Interviewer: How does a binder grip exposed strands where small, polar serines and threonines lie beside greasy side chains? That is the problem at this site on a thioesterase from Alistipes.

The target is: MARTLTTSIQKRFSDIDPFQHVNNVSQQMYFDVGKMEYYEKILGADALLGDLRIVTVSTSTSYLGQVRMTDPVRITTTCERIGTKSLTLFQQMLVGEEVRSESRSVMVVFDFPNQCSRPVPDEWRRRLLAE

The starting minibinder is: GRIINVQVDPFKEPDVRELAKEFVKDALKELGGDVKVKYDPGSTKSSKSGPAATLVAFAEELIDKYTRVNLTFEKN

Structure prediction before any mutation:
């Protein structure tokens, strides 16, 4: 299981602004698709459906270049840091080999039944660090 | 340009609140220069501008004061 996951994005007409570029809201949704696929493939279904959830605390996004309606879009997702209760995900939006946007997000492990944060489970930590 | 969005819902947990502050501090240092912040503590939307380094303390104050904070930073 690779630490970096690449997600292909299927664009929709509603993603496009009047200048025929992918708008910033849609770019955020593409990053979110990458996060969901990352959790599913790296951590497994329990991370999506269990009592412990991953919730966003903070996001930093850089829009470095435009993404056009006809550009094939890929998202790369990597876990660049694991804290006691947190993960930092780094993502890039690629057209070919060119980075058009990038995003860094701090996520917290959340105990949904008890409504509080919890340490990253040892199993999740192991899977996130696996090669 | 670069836009930094911060939504903080610390669940009234000091360590989560400190994590959010560290993230904002690092992001603002990386952004640098003169920055405009739009912020929404509660129902009011406001903006402020200044050097990124001075906005760190402002953002930390908002994160301490409110249960939920939405901040958007953009380089001028």
């Amino acid at each position: 299981m690779a630490r970096t996951l690449t997600t292909s994005i299927q664009k929709r007409f509603s993603d496009i602004d009047p200048f025929q570029h992918v708008n910033n809201v849609s770019q955020q949704m593409y990053f979110d698709v990458g996060k969901m696929e990352y959790y599913e493939k790296i951590l497994g279904a329990d991370a999506l459906l269990g009592d412990l959830r991953i919730v966003t605390v903070s996001t930093s996004t850089s829009y470095l270049g435009q993404v056009r309606m006809t550009d094939p879009v890929r998202i790369t997702t990597t876990c660049e840091r694991i804290g006691t209760k947190s993960l930092t995900l780094f993502q890039q939006m690629l057209v070919g080999e060119e980075v058009r946007s990038e995003s860094r997000s701090v996520m917290v492990v959340f105990d949904f039944p008890n409504q509080c944060s919890r340490p990253v489970p040892d199993e999740w930590r192991r899977r996130l660090l696996a090669e | 340009g670069r836009i930094i969005n911060v939504q903080v819902d610390p669940f009234k947990e000091p360590d989560v609140r400190e994590l959010a502050k560290e993230f904002v501090k690092d992001a603002l240092k990386e952004l640098g220069g003169d920055v405009k912040v739009k912020y929404d503590p509660g129902s009011t939307k406001s903006s402020k501008s200044g050097p990124a380094a001075t906005l760190v303390a402002f953002a930390e104050e908002l994160i301490d004061k409110y249960t939920r904070v939405n901040l958007t930073f953009e380089k001028n």

Designer: Any polar group it buries gives up water and needs a new partner. All structures and binding effects here are predictions, not measurements, and may be mistaken. Each binder mutant is compared with the parent, the best design so far.

Interviewer: Would you expect arginine 2 to tyrosine and glutamate 13 to leucine to loosen the binder's hold?

Designer: Yes, the predicted hold loosens. In the parent, Arg2 hydrogen-bonds to target Ser60 and Ser62, and Glu13 to target Ser117. Losing those bonds may matter, but the mutant cannot be placed reliably.

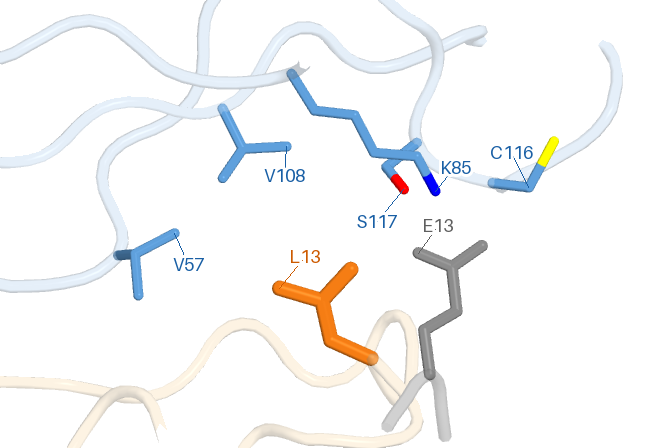
Glutamate 13 (gray) to leucine (orange), overlaid on the parent's pose, with target Lys85, Cys116 and Ser117 in blue. In every panel, a dashed line is a polar contact in that particular model; the description keeps to bonds found in a majority of the models.

Interviewer: Would glutamine 7 to leucine, glutamate 13 to tyrosine and leucine 19 to glycine improve on the parent?

Designer: No, a large predicted setback. There is no dependable pose to inspect, though glycine may destabilize the binder's first helix, and the Glu13 bonds are again at risk.

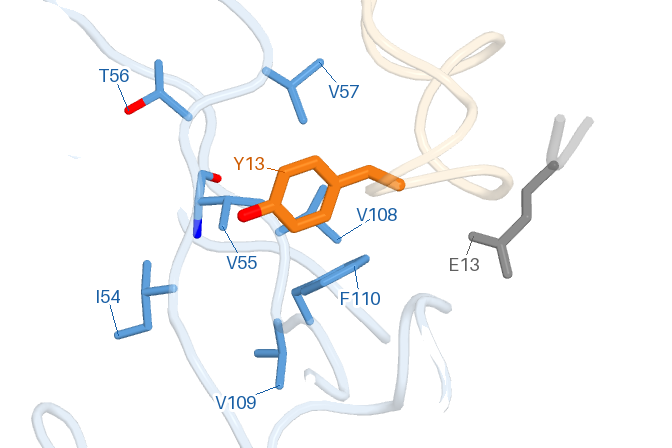
Glutamate 13 to tyrosine, overlaid on the parent's pose, near target Val55, Val57 and Phe110.

Interviewer: Do valine 16 to methionine, phenylalanine 23 to glutamine and alanine 53 to glutamate make it stick better?

Designer: Yes, predicted binding improves greatly, and this becomes the parent. Val16 only grazes the target, whereas the longer Met16 rests against target Val57, Val108 and Phe110. Like Phe23, Gln23 covers target Ser58 through Ser60, but it adds hydrogen bonds to Ser58 and the backbone of Thr59 and Arg104, plausibly suiting that polar surface.

The strand pairing also shifts: binder Ile3 moves from target Thr61 to Tyr63, and binder Asn5 from target Thr59 to Thr61. Binder Glu53 makes no lasting contact. No single substitution can take the credit.

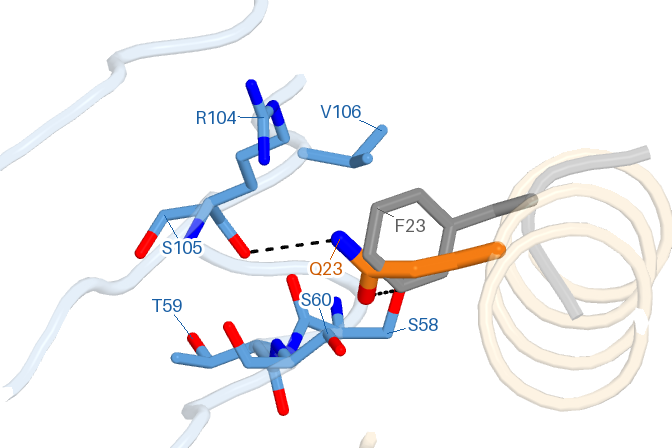
Phenylalanine 23 to glutamine, with target Ser58, Thr59, Ser60 and Arg104.

Interviewer: What happens with valine 6 to isoleucine, glutamate 13 to isoleucine and alanine 27 to leucine?

Designer: Modelled binding gets much weaker. Binder Ile13 now touches target Phe110, but binder Phe11 loses that contact, and Gln23 loses its bond to target Thr59. The added greasy bulk may disturb the existing fit.

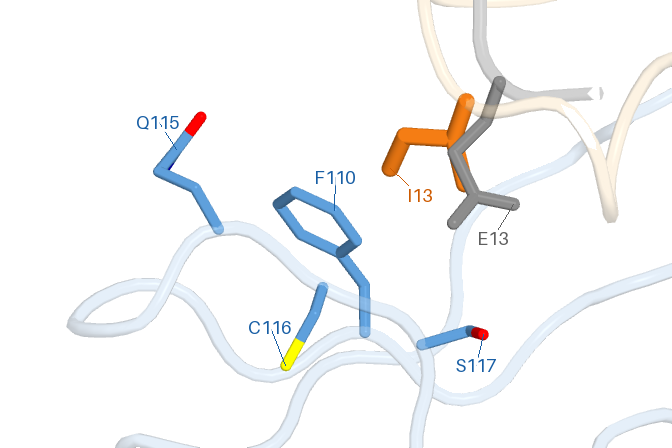
Glutamate 13 to isoleucine, beside target Phe110 and Ser117.

Interviewer: Arginine 2 to histidine, with glutamates 13 and 22 to aspartate: good idea or bad?

Designer: Neither, really. Predicted binding holds steady, so the parent stays. His2 leans on target Leu64 as Arg2 does, and the two glutamates have little or no contact to lose.

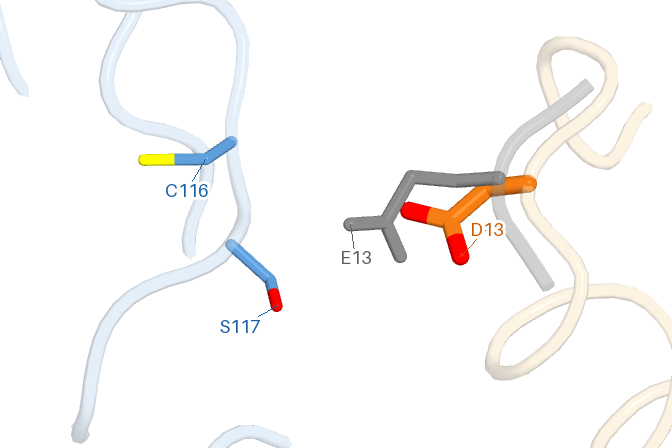
Glutamate 13 to aspartate, with target Cys116 and Ser117.

Interviewer: Would isoleucine 4 to lysine, valine 8 to leucine and methionine 16 to glutamate loosen the hold?

Designer: Yes, it is predicted to loosen sharply. Lys4 gains a hydrogen bond to target Ser62, but Leu8 only skims target Ser58, where Val8 fits closely. Glu16 loses target Phe110 and puts a charge against target Val57 and Val108, which is probably costly.

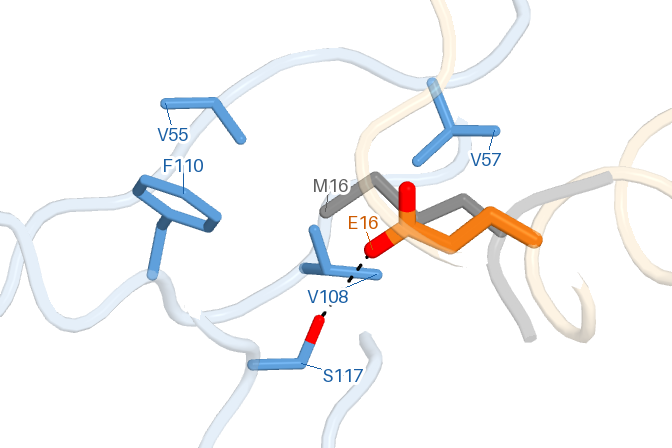
Methionine 16 to glutamate, with target Val57, Val108 and Phe110.

Interviewer: Would swapping in leucine 19 to isoleucine, alanine 20 to methionine and glutamine 23 to methionine be an improvement?

Designer: No, a major computed setback. The pose is uncertain, but methionine cannot replace the side-chain hydrogen bonds of Gln23. Isoleucine might also suit the helix less well than Leu19, which rests on target Val106.

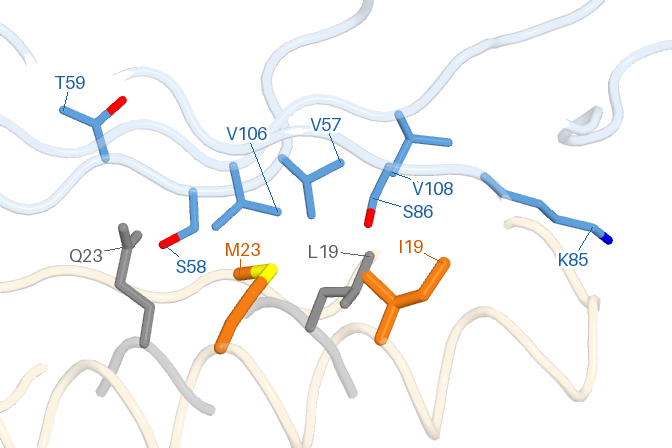
Glutamine 23 to methionine and leucine 19 to isoleucine, with target Ser58, Thr59 and Val106.

Interviewer: Do asparagine 5 to proline and valine 8 to leucine help it stick?

Designer: No, predicted binding is far worse. The parent's Asn5 pairs backbone to backbone with target Thr61. Proline lacks an amide hydrogen and probably disrupts that strand, although no trustworthy pose confirms this and Leu8 may contribute.

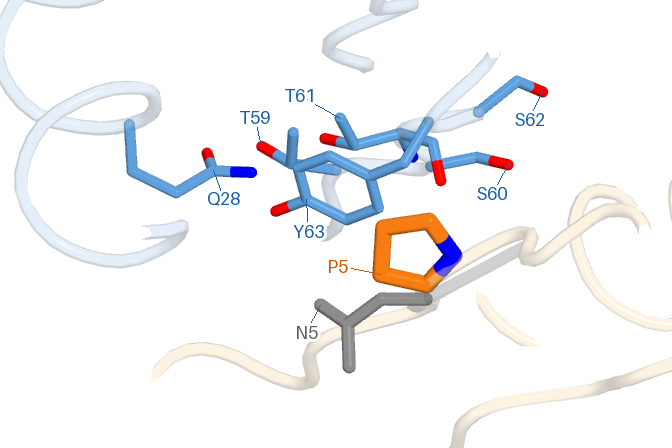
Asparagine 5 to proline, overlaid on the parent's pose, near target Gln28 and Thr61.

Interviewer: What happens if we go with aspartate 15 to histidine and methionine 16 to phenylalanine?

Designer: Nothing really; computed binding is roughly unchanged, and the parent stays. Phe16 keeps methionine's hydrophobic partners and adds target Ser117. His15 gives up a salt bridge to target Lys85, and binder Val8 slips off target Ser58. Gains and losses may cancel.

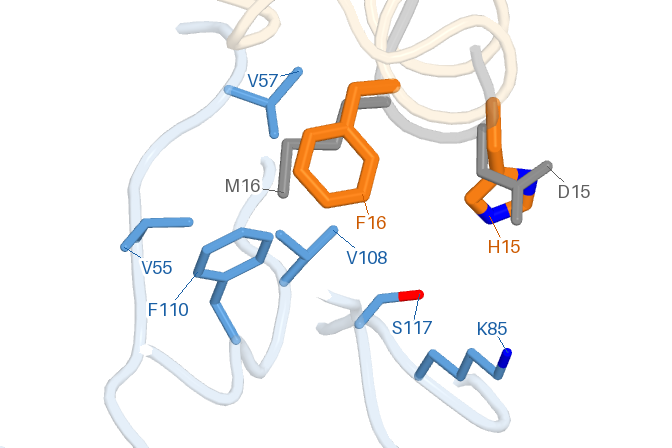
Methionine 16 to phenylalanine and aspartate 15 to histidine, with target Lys85, Val108 and Phe110.

Interviewer: Aspartate 9 to asparagine and phenylalanine 11 to methionine: good or bad for binding?

Designer: Good, predicted affinity rises, and both carry forward. In this binder loop, position 9 keeps its backbone bond to target Val57, and position 11 still lies against target Phe110. Those unchanged contacts don't explain the gain.

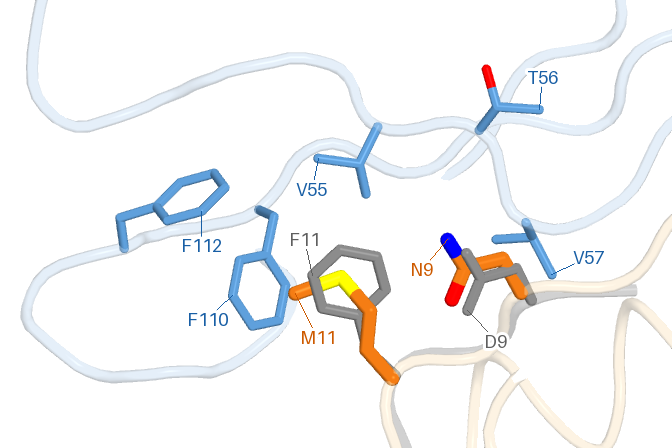
Phenylalanine 11 to methionine and aspartate 9 to asparagine, with target Val57 and Phe110.

Interviewer: Would you expect isoleucine 4 to methionine, methionine 11 to aspartate and methionine 16 to alanine to loosen the grip?

Designer: Yes, the modelled grip loosens greatly. Asp11 leaves target Phe110, and little Ala16 reaches only target Val57. Uncovering that hydrophobic patch probably outweighs a new bond from binder Glu13 to target Ser117.

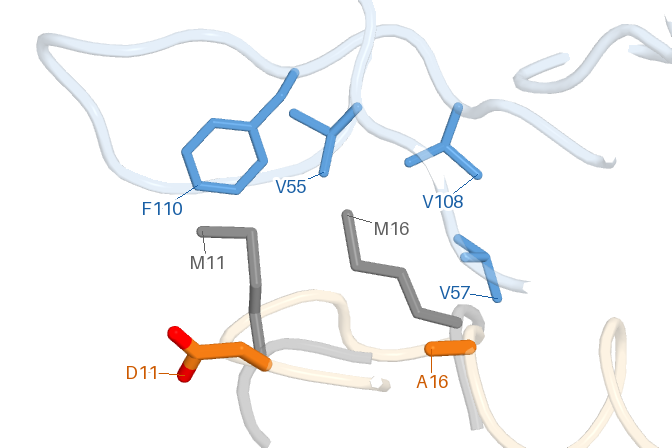
Methionine 16 to alanine and methionine 11 to aspartate, with target Val57, Val108 and Phe110.

Interviewer: Would glutamate 13 to asparagine, valine 35 to isoleucine and asparagine 76 to glutamine improve on the parent?

Designer: Yes, a predicted improvement, making this the new parent. Asn13 merely brushes the target, as Glu13 does, and the other two positions have no stable contact, so the cause is unclear.

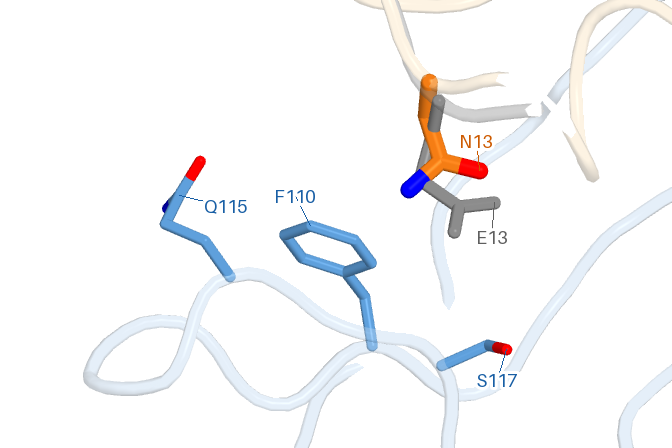
Glutamate 13 to asparagine, near target Phe110, Gln115 and Ser117.

Interviewer: Does the binder stick better with arginine 2 to histidine and isoleucine 4 to proline?

Designer: No, it is expected to bind far worse. Packing against target Leu64 and Ser62 fades, Ile3 loses its backbone bond to target Tyr63, and binder Asn5 and Gln7 lose hydrogen bonds to target Gln28. Since His2 is tolerated in an earlier mutant, I suspect proline distorts the strand.

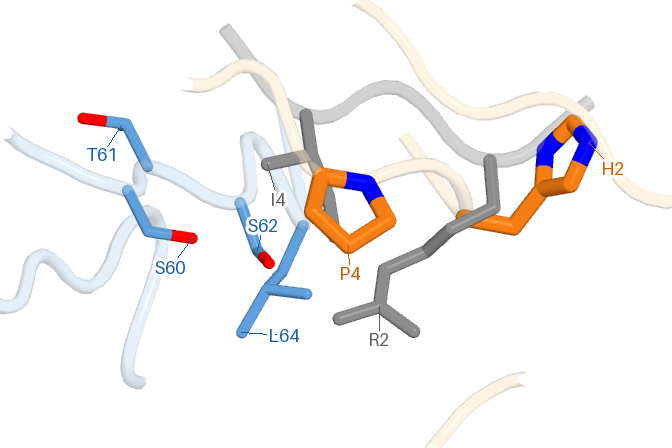
Isoleucine 4 to proline and arginine 2 to histidine, with target Ser62 and Leu64.

Interviewer: What happens with valine 6 to isoleucine, alanine 20 to tryptophan and glutamate 30 to aspartate?

Designer: Predicted binding weakens greatly. Ile6 still meets target Ser60, and Trp20 gains packing against target Ser58, but contacts with target Leu64 and Gln28 disappear. The larger side chains may nudge the binder out of position.

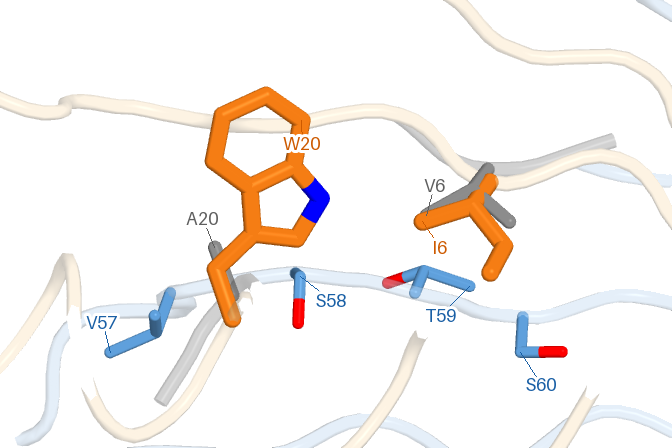
Valine 6 to isoleucine and alanine 20 to tryptophan, with target Ser58 and Ser60.

Interviewer: Isoleucine 4 to alanine, glutamine 7 to glutamate and leucine 19 to tyrosine: good idea or bad?

Designer: Bad idea; computed binding drops steeply. Tyr19 extends its packing from target Val106 to Ser86 and Val108. However, Ala4 scarcely reaches target Ser62, and both bonds to target Gln28 vanish. Extra helix contact apparently cannot offset losses along the strand.

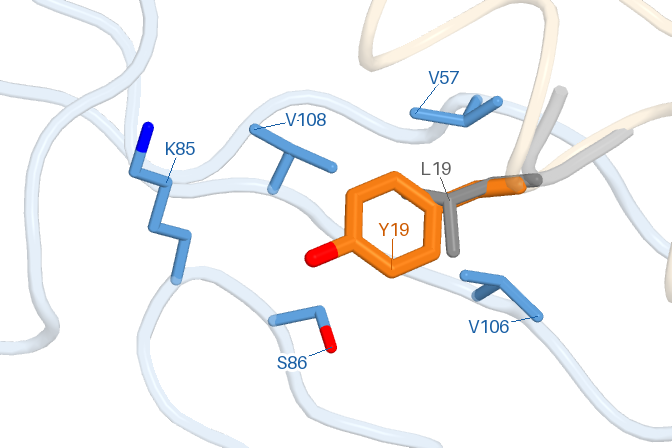
Leucine 19 to tyrosine, with target Ser86, Val106 and Val108.

Interviewer: Would glutamine 7 to leucine, valine 8 to tyrosine and glutamate 30 to histidine loosen the hold?

Designer: Yes, the predicted hold is much looser. Tyr8 finds target Thr56 and the backbone of Val57, but Leu7 loses glutamine's bonds to target Gln28 and the Thr59 backbone. Binder Ile3 also unpairs from target Tyr63, suggesting a disturbance along the whole strand.

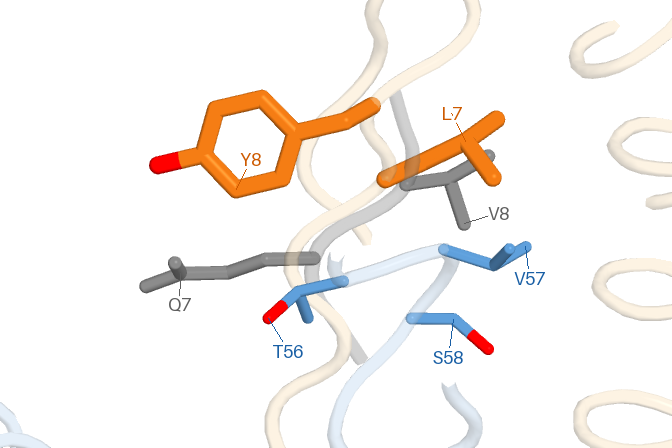
Glutamine 7 to leucine and valine 8 to tyrosine, with the parent overlaid on the mutant's pose, near target Thr56, Val57 and Ser58.

Interviewer: Would trading the parent for isoleucine 3 to serine and valine 8 to phenylalanine help?

Designer: No, a large modelled setback. Ser3 loses both packing and backbone pairing with target Tyr63. Phe8 still touches target Ser58, but the bonds to target Gln28 go. Isoleucine's branched, nonpolar side chain may help anchor this end of the strand.

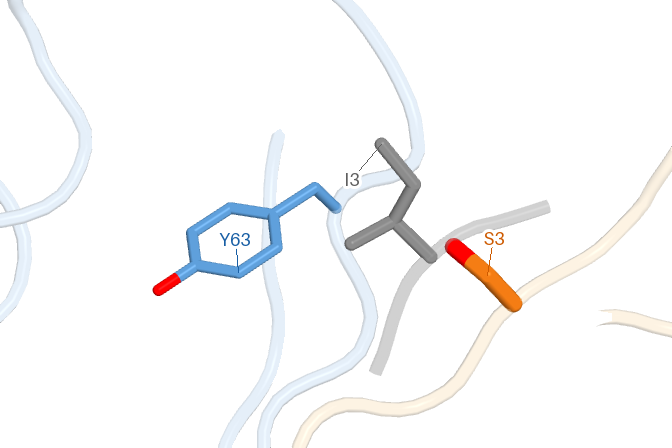
Isoleucine 3 to serine, beside target Tyr63.

Interviewer: Do asparagine 5 to serine, methionine 11 to isoleucine and glutamine 23 to threonine make it stick better?

Designer: No, predicted binding is worse. Ser5 keeps its backbone pairing but loses target Gln28, and Ile11 leaves target Phe110. Thr23 still bonds to target Ser58 but misses the backbone of Thr59 and Arg104. All three may lack the reach.

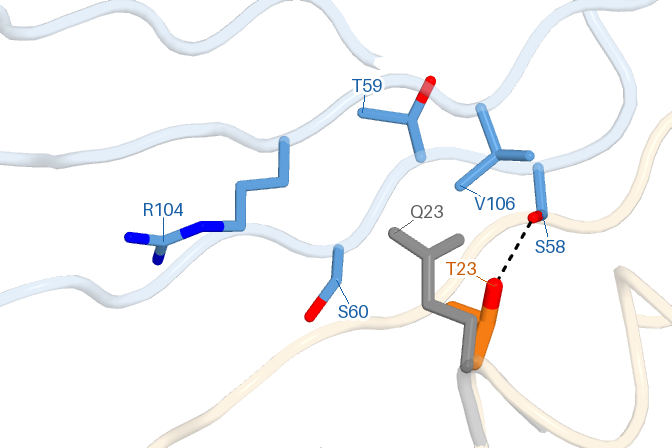
Glutamine 23 to threonine, with target Ser58, Thr59 and Arg104.

Interviewer: Which design comes out best overall?

Designer: The current parent, predicted to bind far better than the start, with a confidently modelled interface. It carries Met16, Gln23 and Glu53, then Asn9 and Met11, then Asn13, Ile35 and Gln76.

Its sequence is: GRIINVQVNPMKNPDMRELAKEQVKDALKELGGDIKVKYDPGSTKSSKSGPAETLVAFAEELIDKYTRVNLTFEKQ

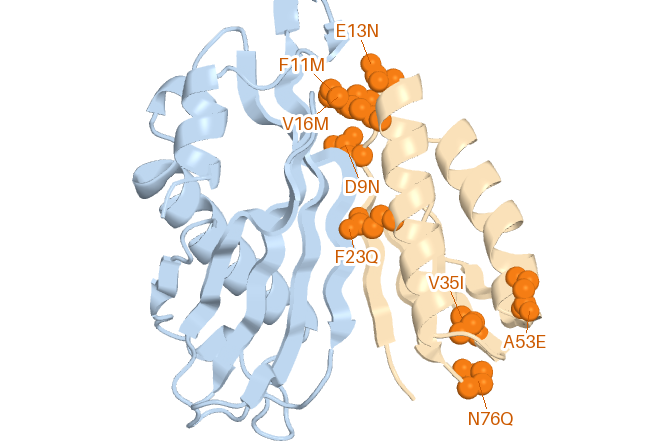
The final complex, with the target pale blue, the binder pale orange and side chains that differ from the start as orange spheres.

Interviewer: So what does this target want from a binder?

Designer: The predictions favor an extended backbone pairing, with binder positions 3, 5, 7 and 9 bonded to target Tyr63, Thr61, Thr59 and Val57. Along it, they favor isoleucine at 3 and 4, compact valine at 6 and 8, and neutral amides at 5 and 7 to reach target Gln28.

They also favor sizeable nonpolar side chains over target Val57, Val108 and Phe110: methionine at binder position 11, and methionine or perhaps phenylalanine at 16. Binder Leu19 covers target Val106, while position 23 does best with a long, polar glutamine that bonds to a target hydroxyl and backbone.

Because the substitutions come in groups, individual preferences remain inferences. Still, the predictions argue against proline in the pairing strand, extra bulk at 6, 8 or 20, and charged or tiny side chains over the hydrophobic patch.